Mutations in a minibinder against Leucobacter cutinase

The target was cutinase from Leucobacter, with the sequence: MITARGTGEPVGNQLVTPVARRIAEARPGEMLTVDLFYPADTDINEGGTEGVRRLIDQLNVQAEHCPDQRTILLGYSQGAFVIGDALADPKDRLIGETVGQLSPEARERVLAVVLYGDPRFAGGEPYDVGTFTEKVGGILPRRAGVLAPFADRIRDYCVKNDFVCQASDSLDEKGHVSYYRNGMQAEGAAFVIGRLGPRERR

The starting 83-residue minibinder was: MSFRELMEELKDAKSDEDLEEGAEELFEAFKEFAKKSKNGGFFLSFFSIIVAFLEKVFEEKKSRKLFKEFKREARRFRRRLNR

The two are predicted to dock like this:
Amino acid sequence: MITARGTGEPVGNQLVTPVARRIAEARPGEMLTVDLFYPADTDINEGGTEGVRRLIDQLNVQAEHCPDQRTILLGYSQGAFVIGDALADPKDRLIGETVGQLSPEARERVLAVVLYGDPRFAGGEPYDVGTFTEKVGGILPRRAGVLAPFADRIRDYCVKNDFVCQASDSLDEKGHVSYYRNGMQAEGAAFVIGRLGPRERR
Amino acid sequence: MSFRELMEELKDAKSDEDLEEGAEELFEAFKEFAKKSKNGGFFLSFFSIIVAFLEKVFEEKKSRKLFKEFKREARRFRRRLNR
């Protein structure tokens, strides 16, 4: 599993940390969990671009040298931004347009993608999950269909009062952190566990 | 005017003067929000994404001078937040 933290979140204590923990507990001894090494600072154009570069490089190297490994991607806020743009074709990115692209092999190794509070949230996509108003997108919404090749592998969690993924007429600063308490961490973990398939019988 | 309305006006701006005025209005609205914010996690996320939004708008409008000036202002404001 690769976790991508939100702006200012500490490594190892992020919104997606409980998600990663639930998955690892469901499949003991089957998970290697690493946090994406990137700034996660307030300069998304520079620090987020570094995140996209590092994620692409890591996934490409992993697919080349460890072809039997599949990857679970978990992201929150800026981390969701980074993951989504890394999966997109370069021309469809807002950050890291020139940092390279995933190889076909690396793309095939992506098992599951779970995102929370995504600034690029695009309403009307088949992988959108939550209490969002349909057709309302994030602050920097993705063009429709950009992530279509991954649509069955993504869950993009968004609640109506999270302005980051629901840029509406009102602002409620509680929405963007409500995922800690609204059950969507457990739902996201369950989606990933379902994609892993049946646990091998003992 | 809401943040959503300010952001829409910026996307529709047709001149560098309108871009500069709209960016100043958005940044002033954000500074007023900063005085009232009680959720530091949301505040940092919101700030970073608003800055990314503005940088993207200046890039699309090909306003390199305003883009550089805005980056300088955003860095200055970011330093004040770290007090």

All structures and binding effects were computed rather than measured.

The first candidate, carrying Phe33 to Tyr and Ile49 to Phe, was predicted to roughly match the starting design in binding. In binder helix 3, Ile49 had rested against target Pro119, Ile139 and Val164, and the larger ring also reached Ile44, Ser77, Gln78 and Phe81. Binder Tyr33 added a hydrogen bond to target Glu173, but binder Ser45 and Ser48 lost theirs to target Ser77 and Thr7, possibly offsetting the gains. The starting design remained the current lead.

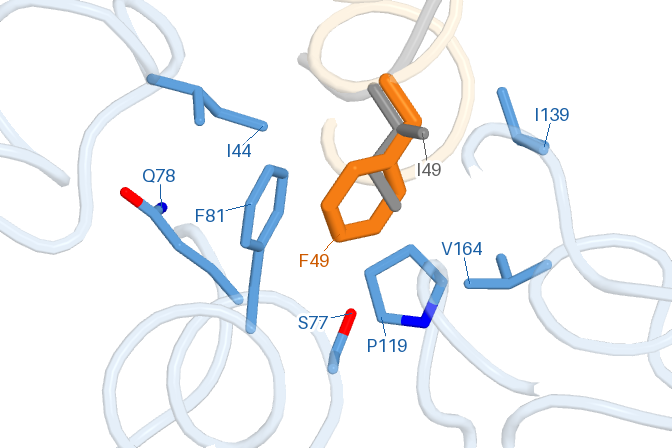
Binder Ile49 (gray) to Phe (orange), with target residues in blue, including Phe81, Pro119 and Val164. These views use one predicted model apiece and draw its polar contacts as dashes; the text follows the consensus of the predictions, so the two can differ.

The variant with Ile49 to Phe, Ile50 to Leu and Glu69 to Lys was expected to be better able to bind, and became the current lead. Phe49 filled the same largely hydrophobic pocket, this time without costing binder Ser45 its hydrogen bond. Binder positions 50 and 69 made no consistent target contact before or after. Fuller packing plausibly helped, although no mutation was isolated.

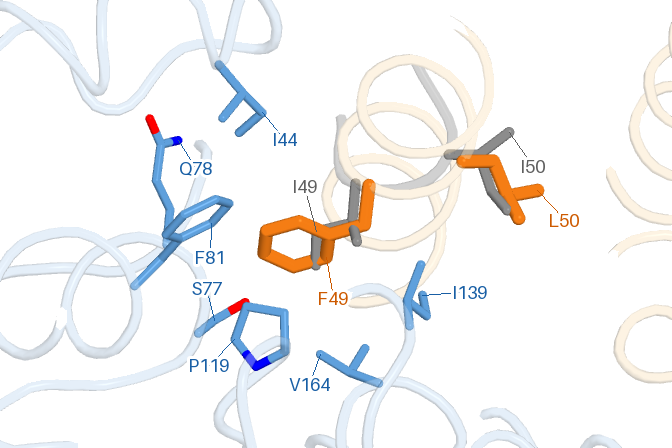
Binder Ile49 to Phe and Ile50 to Leu, with target Ile44, Phe81, Pro119 and Ile139.

Where Glu5 to Ala, Phe33 to Asn and Glu55 to Asn were made, predicted affinity fell far below the current lead's. Ala5 removed a like charge near target Asp169. However, Asn33 in helix 2 lost the ring's contact with target Glu173, and Asn55 lost a hydrogen bond to target Asn45. These losses may have outweighed any relief of repulsion, and the candidate was dropped.

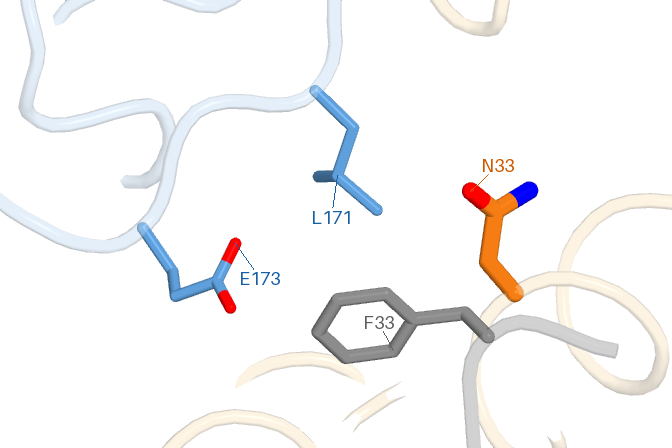
Binder Phe33 to Asn, with target Leu171 and Glu173.

In the predictions, Asn39 to Asp, Leu44 to Ala and Arg78 to Asn appeared to compromise binding, and were not kept. The loop residue Asn39 had donated a hydrogen bond to the backbone of target Glu173, which aspartate's side chain cannot do. Binder position 44 only grazed the target in either form, and Asn78 still hydrogen-bonded to target Thr42, making the loop change a plausible contributor.

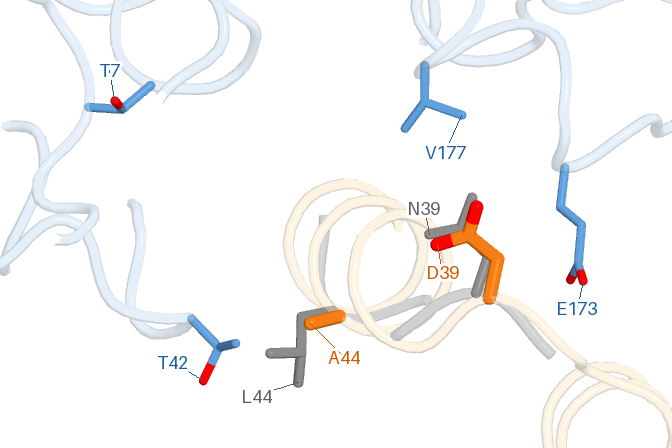
Binder Asn39 to Asp and Leu44 to Ala, with target Thr7, Thr42 and Glu173.

Introduced into the current lead, Asn39 to Ile, Phe53 to Met and Arg78 to Tyr greatly loosened modelled binding, and were discarded. Ile39 still touched target Glu173 and Tyr78 still touched target Thr42, but the hydrogen bonds at both sites disappeared. Met53 kept the contact with target Leu140, so lost polar pairing offered the likelier explanation.

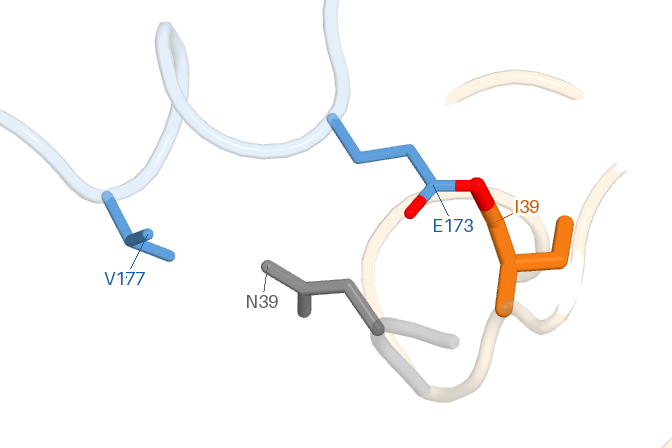
Binder Asn39 to Ile, with target Glu173 and Val177.

With Lys38 to Met, Asn39 to Ser and Phe53 to Arg, the binder was predicted to bind far less strongly, and the current lead stood. The candidate could not be placed reliably, so its contacts were unknown. Altering the loop that had held target Glu173, or bringing a charge to hydrophobic target Leu140, could each have been costly.

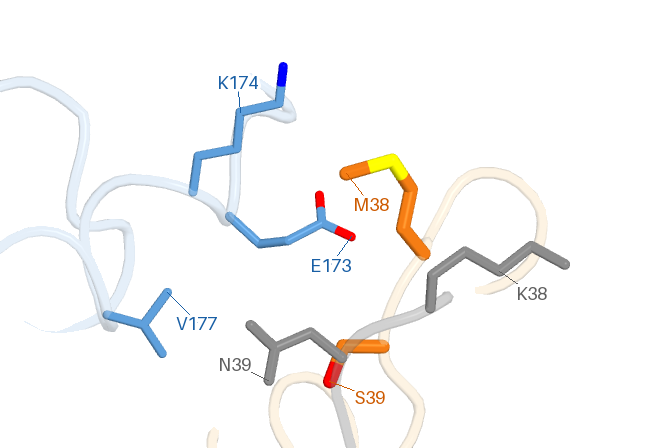
Binder Asn39 to Ser and Lys38 to Met, with target Glu173, Lys174 and Val177.

The candidate carrying Ser48 to Gly and Ala52 to Leu outperformed the current lead in predicted binding, and replaced it. In helix 3, Ala52 had reached only target Ile44, whereas leucine extended to Asn45, Phe81, Ile95 and Leu140 as well. Gly48 gave up most of serine's contact with target Thr42 and Ile44. Either added hydrophobic burial or the room left by glycine may have helped.

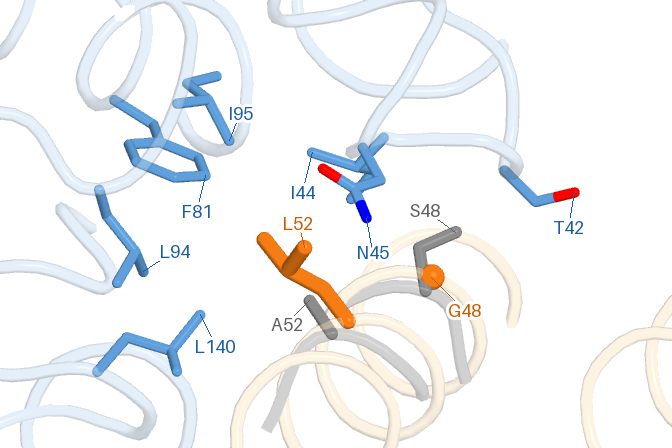
Binder Ala52 to Leu and Ser48 to Gly, with target Thr42, Ile44, Phe81 and Ile95.

The variant with Phe49 to Met, Phe53 to Trp and Arg78 to Leu was expected to be less able to bind, and was set aside. Met49 no longer reached target Ser77 or Val164, and Leu78 could not keep arginine's hydrogen bonds to target Thr42. Trp53 added contact with target Ile139, apparently without compensating.

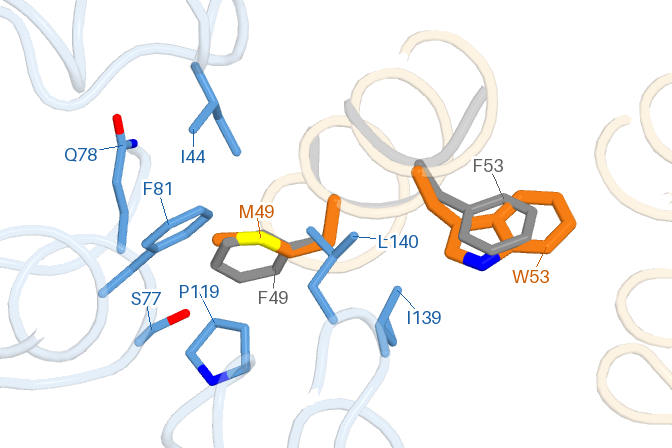
Binder Phe49 to Met and Phe53 to Trp, with target Phe81, Pro119, Ile139 and Leu140.

Where Arg4 to Lys, Phe30 to Leu and Phe46 to Leu were made, computed affinity climbed, and all three were carried forward. Lys4 in helix 1 stayed against target Ala167 and Ser168 but lost the salt bridge to Asp169. Leu46 kept target Phe163 while releasing Ile139 and Leu171, and binder Leu50 now met target Ile139. Binder position 30 stayed off the interface. The contacts did not readily explain the gain.

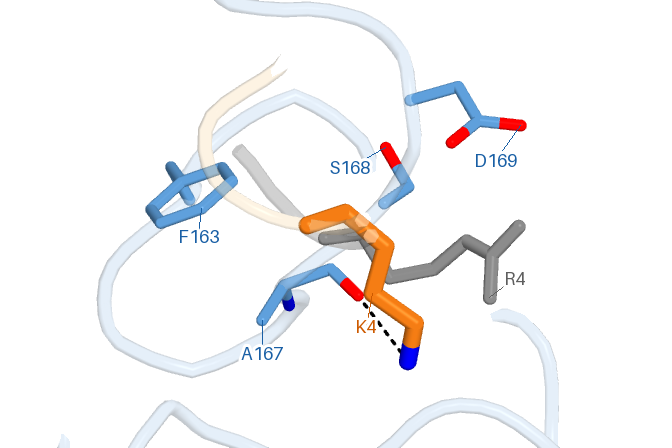
Binder Arg4 to Lys, with target Ala167, Ser168 and Asp169.

In the predictions, Gly22 to Val with Gly41 to Leu appeared neutral, leaving the current lead unchanged. Leu41 in helix 3 made a new contact with target Gly8, while binder position 22 made no lasting contact in either form. Extra packing at this edge of the site seemed to add little.

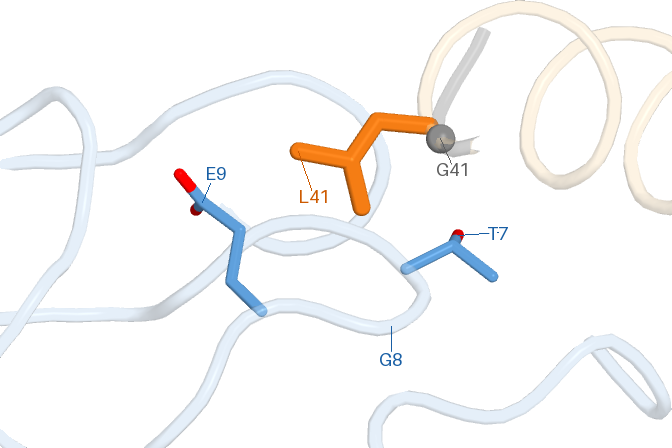
Binder Gly41 to Leu, with target Thr7, Gly8 and Glu9.

Built into the current lead, Phe3 to Tyr, Met7 to Gln and Phe49 to Leu loosened predicted binding, and were not retained. Tyr3 preserved the packing against target Phe163 and Leu171. Gln7 traded nonpolar contact with target Ile139 and Phe163 for a hydrogen bond to the Ile139 backbone, and Leu49 fell short of target Ser77 and Gln78. Reduced packing at either position could account for the decline.

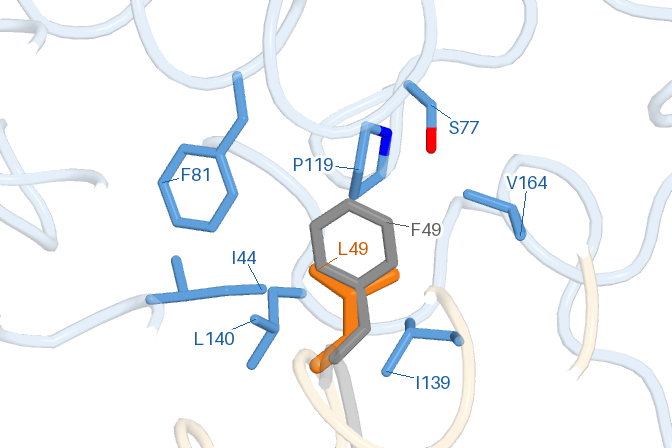
Binder Phe49 to Leu, with target Ser77, Phe81, Pro119 and Val164.

With Phe33 to Tyr and Lys62 to Gly, the binder was expected to bind about as strongly, so neither was adopted. Tyr33 stayed against target Leu171 and again hydrogen-bonded to Glu173, but binder Asn39 lost its bond to that residue's backbone, perhaps an even exchange. Binder loop position 62 remained clear of the target.

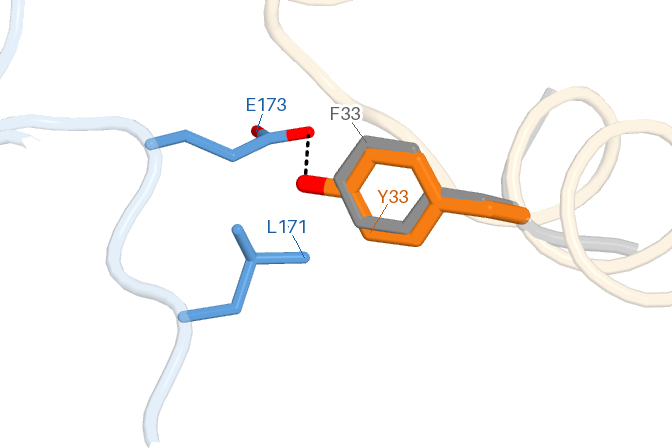
Binder Phe33 to Tyr, with target Leu171 and Glu173.

The candidate carrying Ser2 to Asn and Arg75 to Lys roughly matched the current lead in modelled binding, and did not replace it. Asn2 kept serine's hydrogen bond to target Asp169 and added one to its backbone, while binder position 75 had no stable partner. An extra bond near the chain end, probably competing with water, may have been worth little.

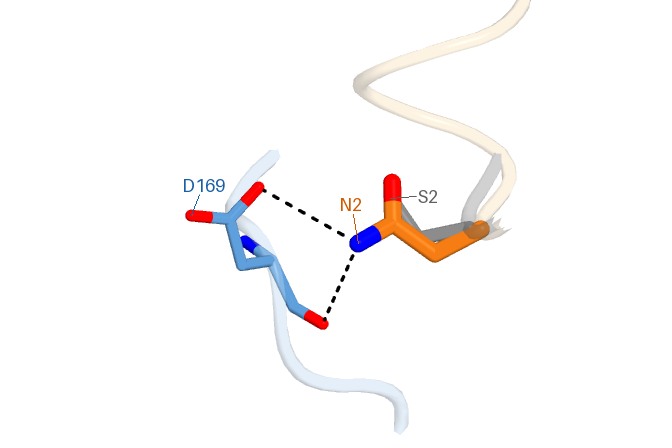
Binder Ser2 to Asn, with target Asp169.

The variant with Lys14 to Glu and Phe67 to Leu was predicted to be about as able to bind, and was not taken forward. The charge reversal lay in a binder loop outside the interface. Phe67 in helix 4 had only brushed target Asn45, so leucine apparently had little to lose.

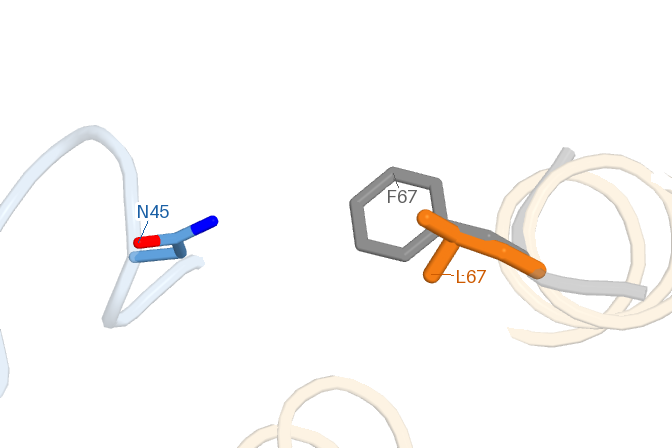
Binder Phe67 to Leu, with target Asn45.

Where Leu52 to Asn and Arg76 to Lys were made, predicted affinity was essentially preserved, and the current lead stood. Asn52 retained target Ile44 and Leu140 but lost Asn45, Phe81 and Ile95, while binder position 76 stayed out of contact. This tolerance suggested that leucine's wider packing was not essential, and cautioned against crediting it alone for the earlier gain.

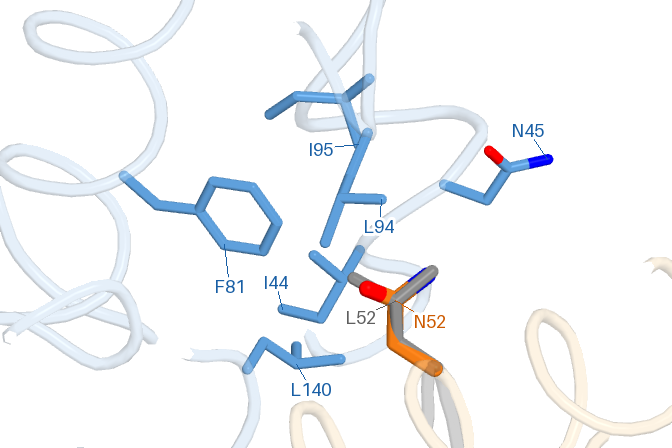
Binder Leu52 to Asn, with target Ile44, Asn45, Phe81, Ile95 and Leu140.

In the predictions, Ser2 to Asn, Phe49 to Ala and Leu66 to Ala appeared to compromise binding, and were dropped. Ala49 touched only target Ile139, vacating most of the pocket. Asn2 now scarcely reached target Asp169, though this mutation had been tolerated before. The missing ring was the likeliest cause, but shortening binder Leu66, away from the interface, might also have disturbed the fold.

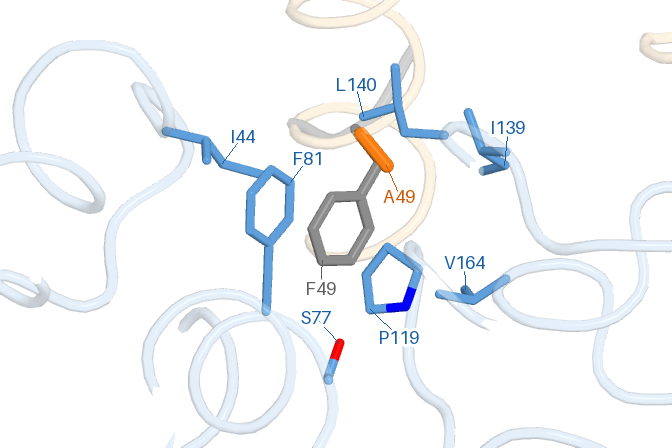
Binder Phe49 to Ala, with target Ile44, Phe81, Pro119 and Ile139.

Introduced into the current lead, Phe47 to Tyr and Phe49 to Lys sharply loosened predicted binding, and were rejected. No dependable arrangement of the complex emerged, so new contacts could not be read. Phe47 had lain against target Thr42, and Phe49 had filled the pocket. Burying a charged lysine there would probably be unfavorable, although the tyrosine's effect was not separated.

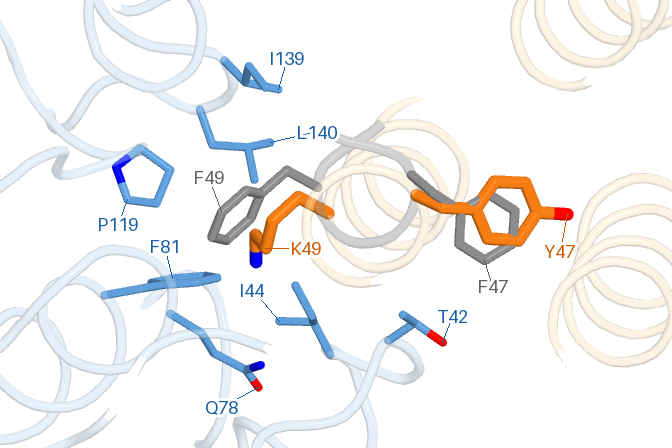
Binder Phe49 to Lys and Phe47 to Tyr, overlaid on the earlier design's pose, with target Thr42, Ile44, Phe81 and Ile139.

The best design overall combined Arg4 to Lys, Phe30 to Leu, Phe46 to Leu, Ser48 to Gly, Ile49 to Phe, Ile50 to Leu, Ala52 to Leu and Glu69 to Lys. It was predicted to bind far better than the starting design, through a confidently modelled interface.

Its sequence was: MSFKELMEELKDAKSDEDLEEGAEELFEALKEFAKKSKNGGFFLSLFGFLVLFLEKVFEEKKSRKLFKKFKREARRFRRRLNR

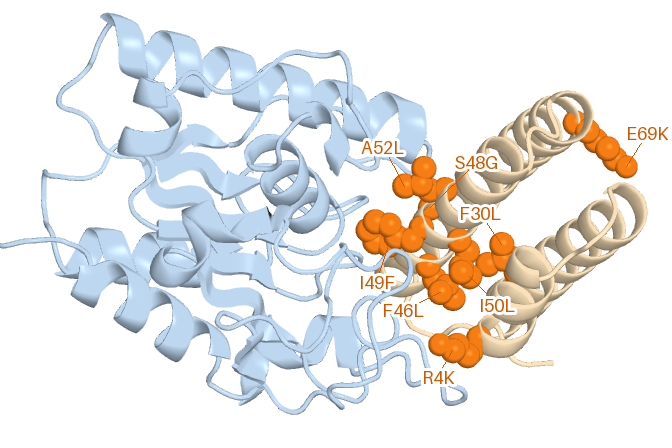
The final complex, with the target pale blue, the binder pale orange and side chains differing from the start as orange spheres.

Overall, the predictions favored a hydrophobic center on binder helix 3, with phenylalanine at position 49 filling the pocket lined by target Ile44, Phe81, Pro119, Ile139 and Val164. Candidates with Met, Leu or Ala there fared worse, and the one with Lys far worse, always alongside other mutations. Binder Leu46 and the pairing of Gly48 with Leu52 belonged to improved candidates, though position 52 also accepted Asn. Beside this center, the favored designs kept Met7 and aromatic rings at binder positions 3, 33 and 42 over the patch around target Phe163 and Leu171, and nonpolar Phe53 against target Leu140.

At the rim, the predictions favored hydrogen-bond donors, with binder Asn39 and its loop holding target Glu173, and binder Arg78 engaging target Thr42 and Asp43. Every candidate replacing either residue declined, although neither was tested alone, whereas extra contacts at binder positions 2, 33 and 41 brought no evident gain. The changes to avoid, on these predictions, were shrinking or charging the side chain at position 49, stripping the rim of its hydrogen bonds, and exchanging the nonpolar packing at positions 7 and 33 for polar amides.